# Side-chain replacements in a minibinder against a Streptomyces AMP-binding enzyme

Target, an AMP-binding enzyme from Streptomyces (possibly one domain of it): MHYLGRTDRQVKVGGVRIELGEIEAALSRHPRIESCAVCVSDDAGRAELVAHYVASEELRTDDLRDHLVAALPADMVPKRWVRLAALPLTGNGKVDHRSLPGRQDRAAAP

Starting binder: SERELERIVRRFLEEIEKADKNDGAYAFYEIRERIGGMSEEALDFASRMYEKWMKASSEEELERIRREIREFFEEFLRRRRQ

Predicted complex (target, then binder):
Amino acid sequence: MHYLGRTDRQVKVGGVRIELGEIEAALSRHPRIESCAVCVSDDAGRAELVAHYVASEELRTDDLRDHLVAALPADMVPKRWVRLAALPLTGNGKVDHRSLPGRQDRAAAP
Amino acid sequence: SERELERIVRRFLEEIEKADKNDGAYAFYEIRERIGGMSEEALDFASRMYEKWMKASSEEELERIRREIREFFEEFLRRRRQ
């Protein structure tokens, strides 16, 4: 598939254009996060950011937010934080963003 | 309200019964978010089961956790109807 235009995942949340990969990059630097993926979900008709992360223990939301606000604008900091056992992967071993639980347009079985 | 709490719990029971590991993690996220201000007992239980869920390494372990969840919440709801 040839993608012209955006080469990264850009979304619009609350009228702000947000690059999801930038959030993921910043979150990946957290010393206790093994892997992460950020998506957009629907909450009462409003799009909002959801961070999914893999870690050996549940992390405090305040600690995760503090980590991100040191590097990102406040409107790029996810409000919902879901710890997963593993990120869903495609057959190529890449994160399968469409299979993340709680996505606005989640694909049940691509 | 007691009706709202029952609805939340029954939705969780339904979701966890058919969930794979990641769907279960999300189901735990949802119930813990919703019941935190409604019942400390249910929140504490859900939080302990979440950690067991995340550490489980086999379908047999997951099924034991599902059974424990069903037993607790069925009794929990029964007590609140009296």

All structures and effects here are computed rather than measured, with each effect drawn from a comparison of predicted interfaces.

1. How do N22H, R32N and Y50Q change the starting binder, which serves as the first baseline? The candidate is predicted to bind far more weakly. In helix 2, N22 packs against target L84 and hydrogen-bonds to the backbone of target A85 and A86, while R32 forms a salt bridge with target E58. In helix 3, Y50 rests against target R83 and hydrogen-bonds to its backbone. The replacements alter shape, charge and reach together, and the candidate has no reliable placement on the target, so none can be singled out.

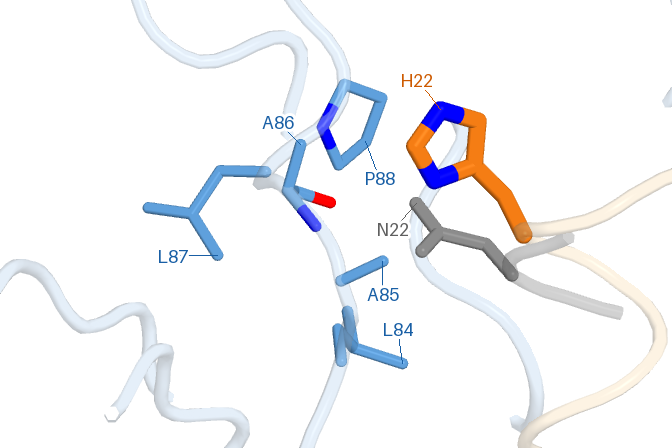
N22H is overlaid on the baseline pose near target L84 to P88, with the old side chain gray, the new one orange and target residues blue. Throughout, dashed lines are the polar contacts of just the one model drawn; only those that persist from model to model count as bonds in the text.

2. What happens with A25G, Y26R and M54S? The result is a large predicted loss. A25 lies against target L84, Y26 hydrogen-bonds to target R80 and covers V82, P101 and G102, and M54 packs along target R83, L84 and A85. The candidate's pose is uncertain, but stripping nonpolar surface and bringing a positive charge near target R80 could both contribute.

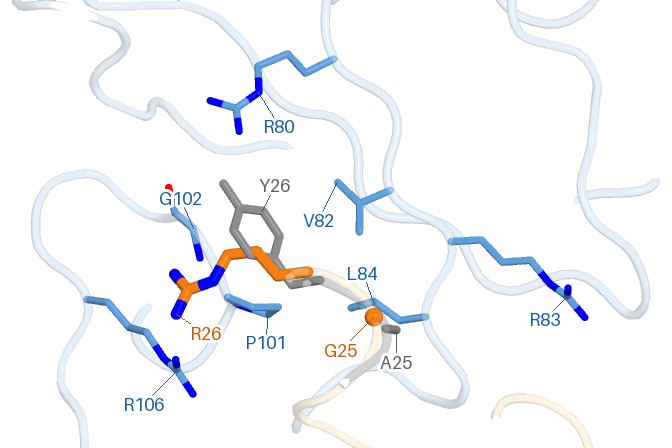
Y26R and A25G are overlaid on the baseline pose near target R80, V82, L84 and P101.

3. How does a candidate with K21L, A25E and Y50I fare? It is predicted to bind much more weakly. K21, in helix 2, normally touches target A85, and the new contacts cannot be trusted. Glutamate may crowd a charge against target L84, and isoleucine cannot make the hydrogen bond of Y50, but their effects are not separable.

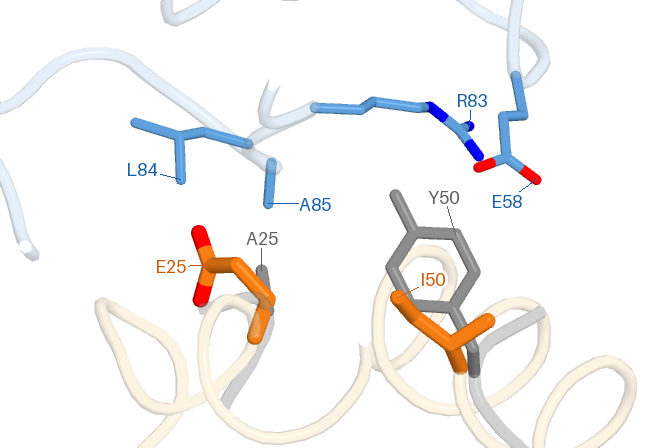
A25E and Y50I are overlaid on the baseline pose near target E58, R83, L84 and A85.

4. What do E14A, E40K and M54L do together? They bring a predicted gain, and this candidate becomes the baseline. Positions 14 (helix 1) and 40 (helix 3) make no lasting target contact before or after. L54 keeps methionine's packing against target R83, L84 and A85. Elsewhere, N22 picks up target P101 but loses its hydrogen bond to A85, and Y50 stops packing against target R83. Leucine's less flexible side chain may suit the patch, though the distant replacements could equally be responsible.

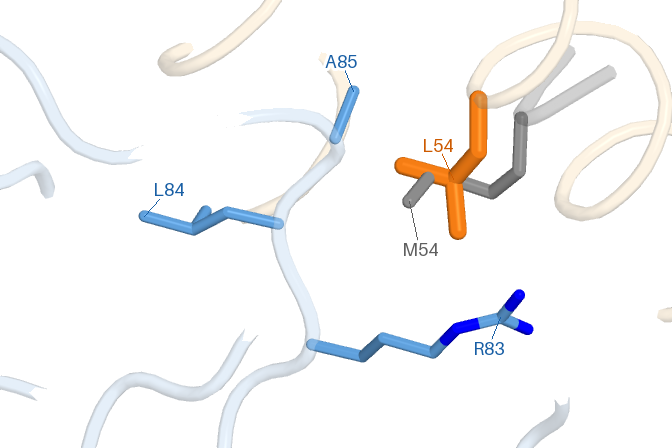
M54L is shown beside target R83, L84 and A85.

5. Where do K21M, E30D and E51D lead? They lead to a large predicted loss. In the baseline, K21 touches target A85, E30 in helix 2 pairs with target R80, and E51 in helix 3 pairs with target R83. Aspartate keeps the negative charge but is one carbon shorter, so these salt bridges may fall out of reach. Without a dependable pose, that remains an inference.

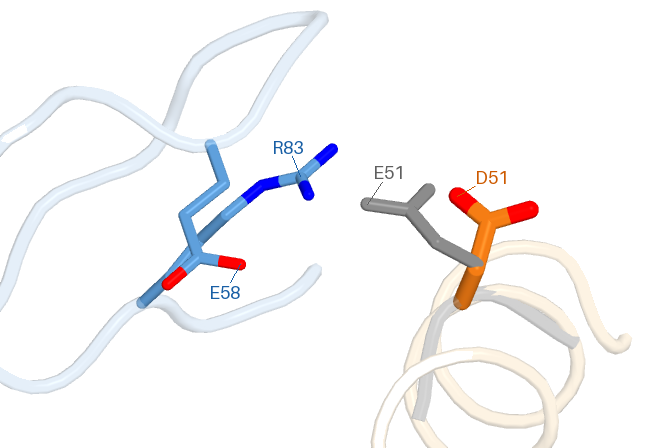
E51D is overlaid on the baseline pose near target E58 and R83.

6. What is the effect of E30S, Y50F and E51Y? Predicted binding is far weaker. The replacements remove the charges that pair with target R80 and R83, along with the hydroxyl that Y50 offers to the target R83 backbone. No convincing complex forms, and any of these polar losses might be the cause.

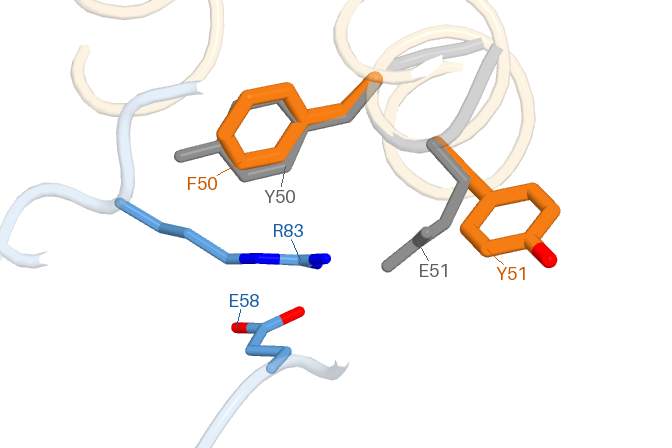
E51Y and Y50F are overlaid on the baseline pose near target E58 and R83.

7. How does L54Y behave alone? This candidate is predicted to bind much more weakly. Leucine fits against target R83, L84 and A85, whereas tyrosine leaves the binder's placement unresolved. Since methionine is also accommodated, a wide, rigid ring with a polar tip probably fits this spot poorly.

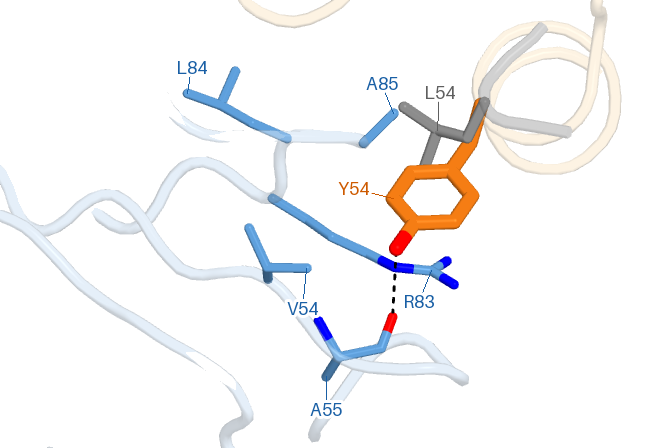
L54Y is shown with target V54, A55, R83, L84 and A85.

8. What follows from L5I, K21Q and L43Y? The candidate is predicted to bind more tightly and takes over as the baseline. Q21 touches target A85 just as lysine does, while positions 5 (helix 1) and 43 (helix 3) have no persistent target contact in either form. N22 loses its contact with target P101. Dropping a positive charge near an arginine-rich surface might help, but the contacts do not explain the gain or assign it to one replacement.

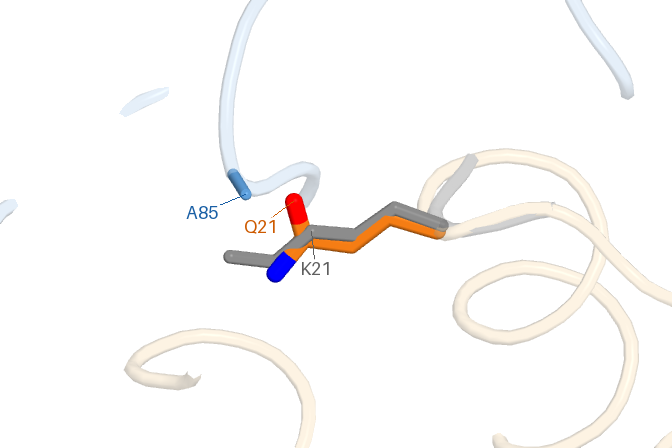
K21Q is shown beside target A85.

9. What does E51G do by itself? It causes a large predicted loss. The salt bridge to target R83 is no longer possible, and the candidate finds no well-defined pose. Glycine also destabilizes helices, so both the missing charge and a looser helix 3 may matter. The earlier losses involving aspartate and tyrosine fit a need for glutamate here.

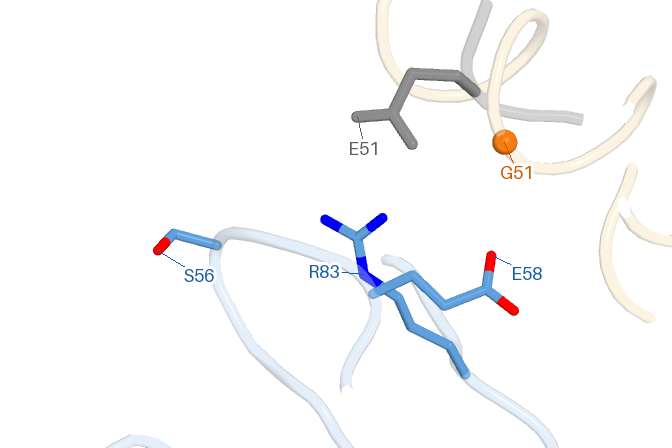
E51G is shown with target S56, E58 and R83.

10. How do D23E, Y50D and L54Y compare with the baseline? The prediction is for much weaker binding. D23, in helix 2, forms a salt bridge with target R106, Y50 bonds to the target R83 backbone, and L54 packs next to it. The new arrangement is uncertain. L54Y already gives a large predicted loss alone, so little can be learned about the other replacements.

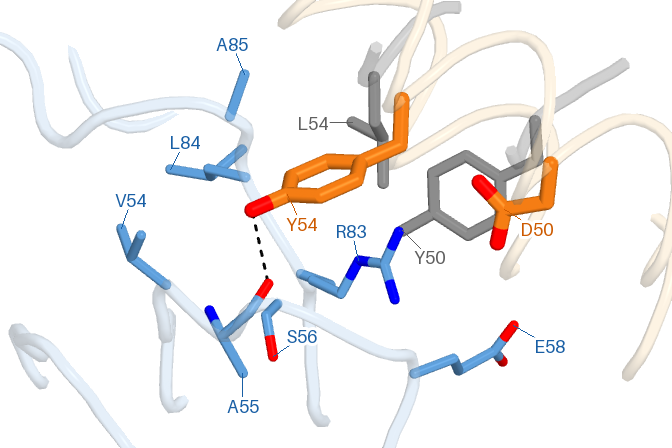
L54Y and Y50D are shown with target V54, A55, S56, E58 and R83 to A85.

11. What about Y50D alone? A large predicted loss follows, with no trustworthy pose. Aspartate is much shorter than tyrosine and probably cannot reach the target R83 backbone. Candidates containing glutamine, isoleucine or phenylalanine here also lose, consistent with a need for both the ring's length and its hydroxyl, although those carry other replacements too.

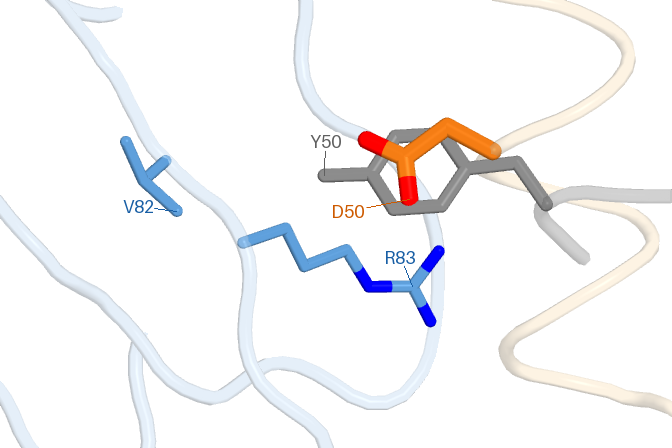
Y50D is shown beside target V82 and R83.

12. How does L54P fare? It is predicted to bind far more weakly. Leucine's packing against target R83, L84 and A85 gives way to an unsettled complex. Proline has less reach and lacks the backbone NH used in helical hydrogen bonding, so it likely distorts the end of helix 3 as well.

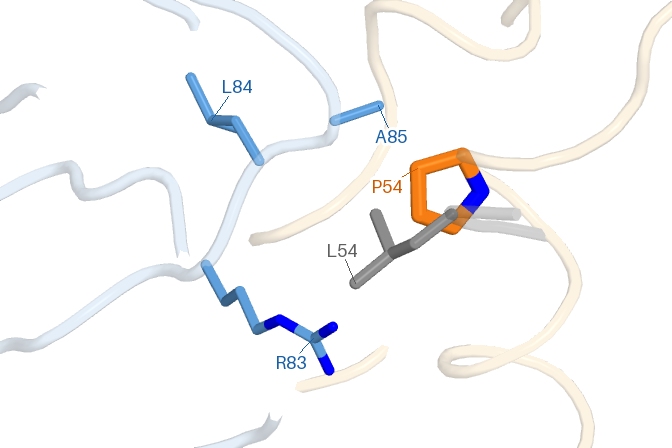
L54P is overlaid on the baseline pose near target R83, L84 and A85.

13. What results from N22H, R32L and L54D? Together they produce a large predicted loss, and the binding geometry is unclear. Histidine may disturb N22's packing on target L84 and hydrogen bond to the A86 backbone. Leucine cannot form R32's salt bridge with target E58, and aspartate puts a charge where L54 makes nonpolar contact. Each is a plausible contributor.

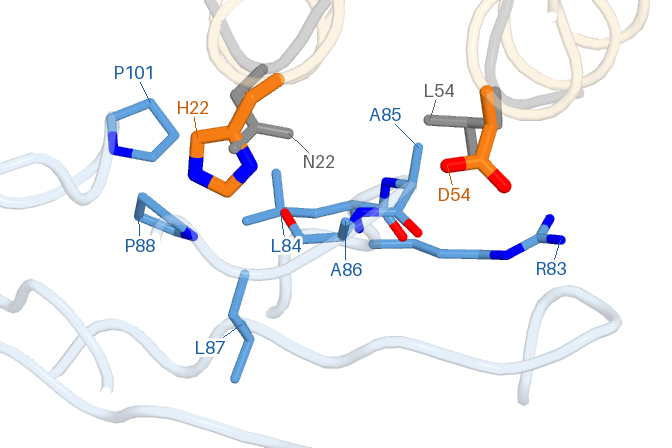
L54D and N22H are overlaid on the baseline pose near target R83 to P88 and P101.

14. What does D23Q change? The candidate is predicted to bind more tightly and becomes the baseline. D23's salt bridge with target R106 disappears, and Q23 makes no regular target contact, so the local contacts do not account for the gain. In this candidate target R106 pairs with binder E30, which earlier pairs with target R80. Removing a competing acid may favor that arrangement, and glutamine also suits a helix better than aspartate does.

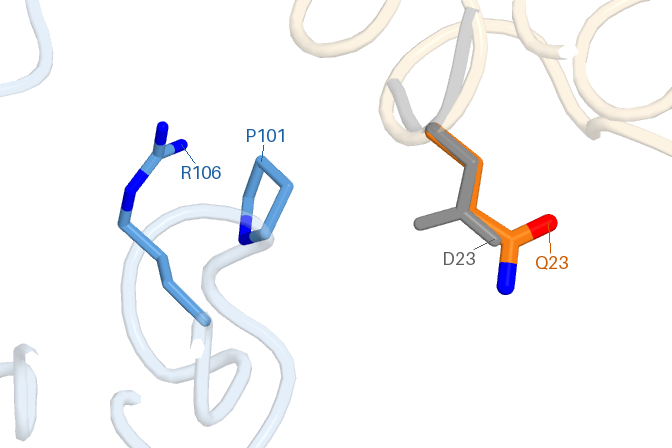
D23Q is shown with target P101 and R106.

15. How does L54I compare? Predicted binding is essentially unchanged, and the baseline keeps leucine. Isoleucine packs against the same target residues, R83, L84 and A85. The site appears to accept different branching as long as the side chain is aliphatic and of similar size.

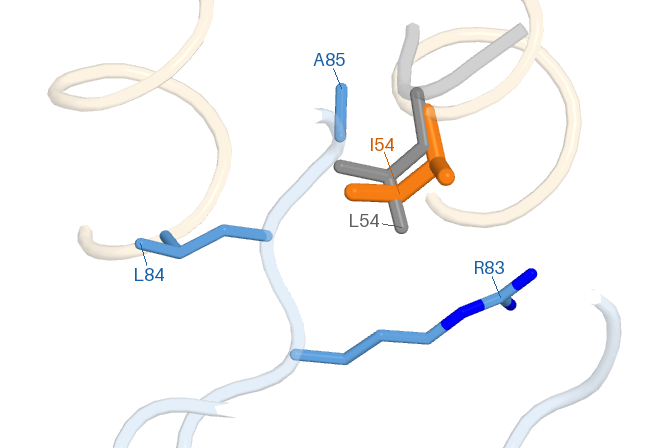
L54I is shown beside target R83, L84 and A85.

16. What happens with A25G alone? The outcome is a large predicted loss. A25 only grazes target V82, R83 and L84, yet with glycine the binder has no dependable pose. The methyl group may fill a tight space, or alanine may steady helix 2 between N22 and Y26. Either reading fits the earlier losses involving glycine, and a tight space would also disfavor glutamate.

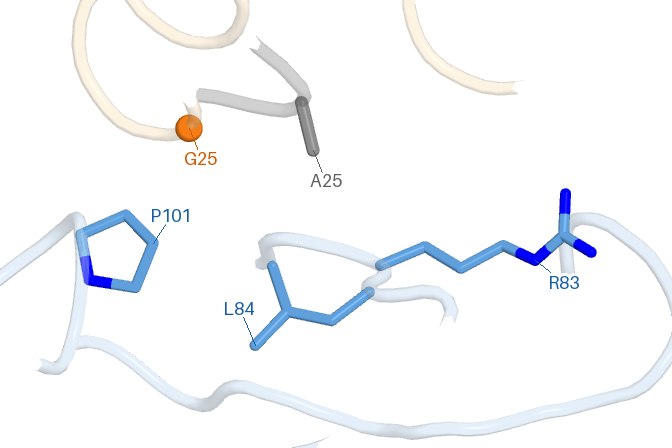
A25G is shown with target R83, L84 and P101.

The best design is candidate 14, which carries L5I, E14A, K21Q, D23Q, E40K, L43Y and M54L. It has a confidently modelled interface and is predicted to bind far more tightly than the starting binder.

Its sequence: SEREIERIVRRFLAEIEKADQNQGAYAFYEIRERIGGMSKEAYDFASRMYEKWLKASSEEELERIRREIREFFEEFLRRRRQ

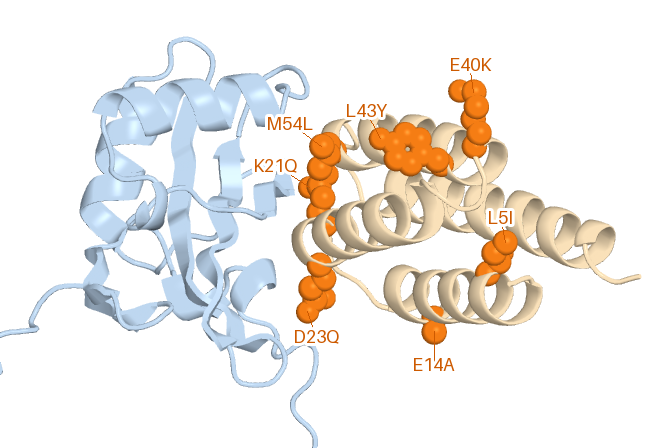
The final complex shows the target in pale blue, the binder in pale orange and the side chains that differ from the start as orange spheres.

For this target, the predictions favor helices 2 and 3 meeting the stretch from target R80 to A86. The clearest preferences come from single replacements: alanine at binder position 25, tyrosine at 50 to reach the target R83 backbone, glutamate at 51 to pair with that arginine, and a medium-sized aliphatic residue such as leucine or isoleucine at 54. At binder position 23, neutral glutamine is favored over aspartate despite the lost salt bridge.

The rest of the modelled interface is supported less directly. Binder Q21 touches target A85, N22 packs on target L84 and bonds to the A86 backbone, and Y26 bonds to target R80 while covering V82, P101 and G102. Binder E30 and R32 supply opposite charges for target R106 and E58. These positions change only in combinations, and binder Y29, which lies across target R80, W81 and V82, is never varied.

The predictions argue against glycine at binder position 25 or 51, aspartate at 50, and tyrosine or proline at 54. More tentatively, they discourage small polar residues at 54, and shortening or neutralizing the charged side chains at 30, 32 and 51.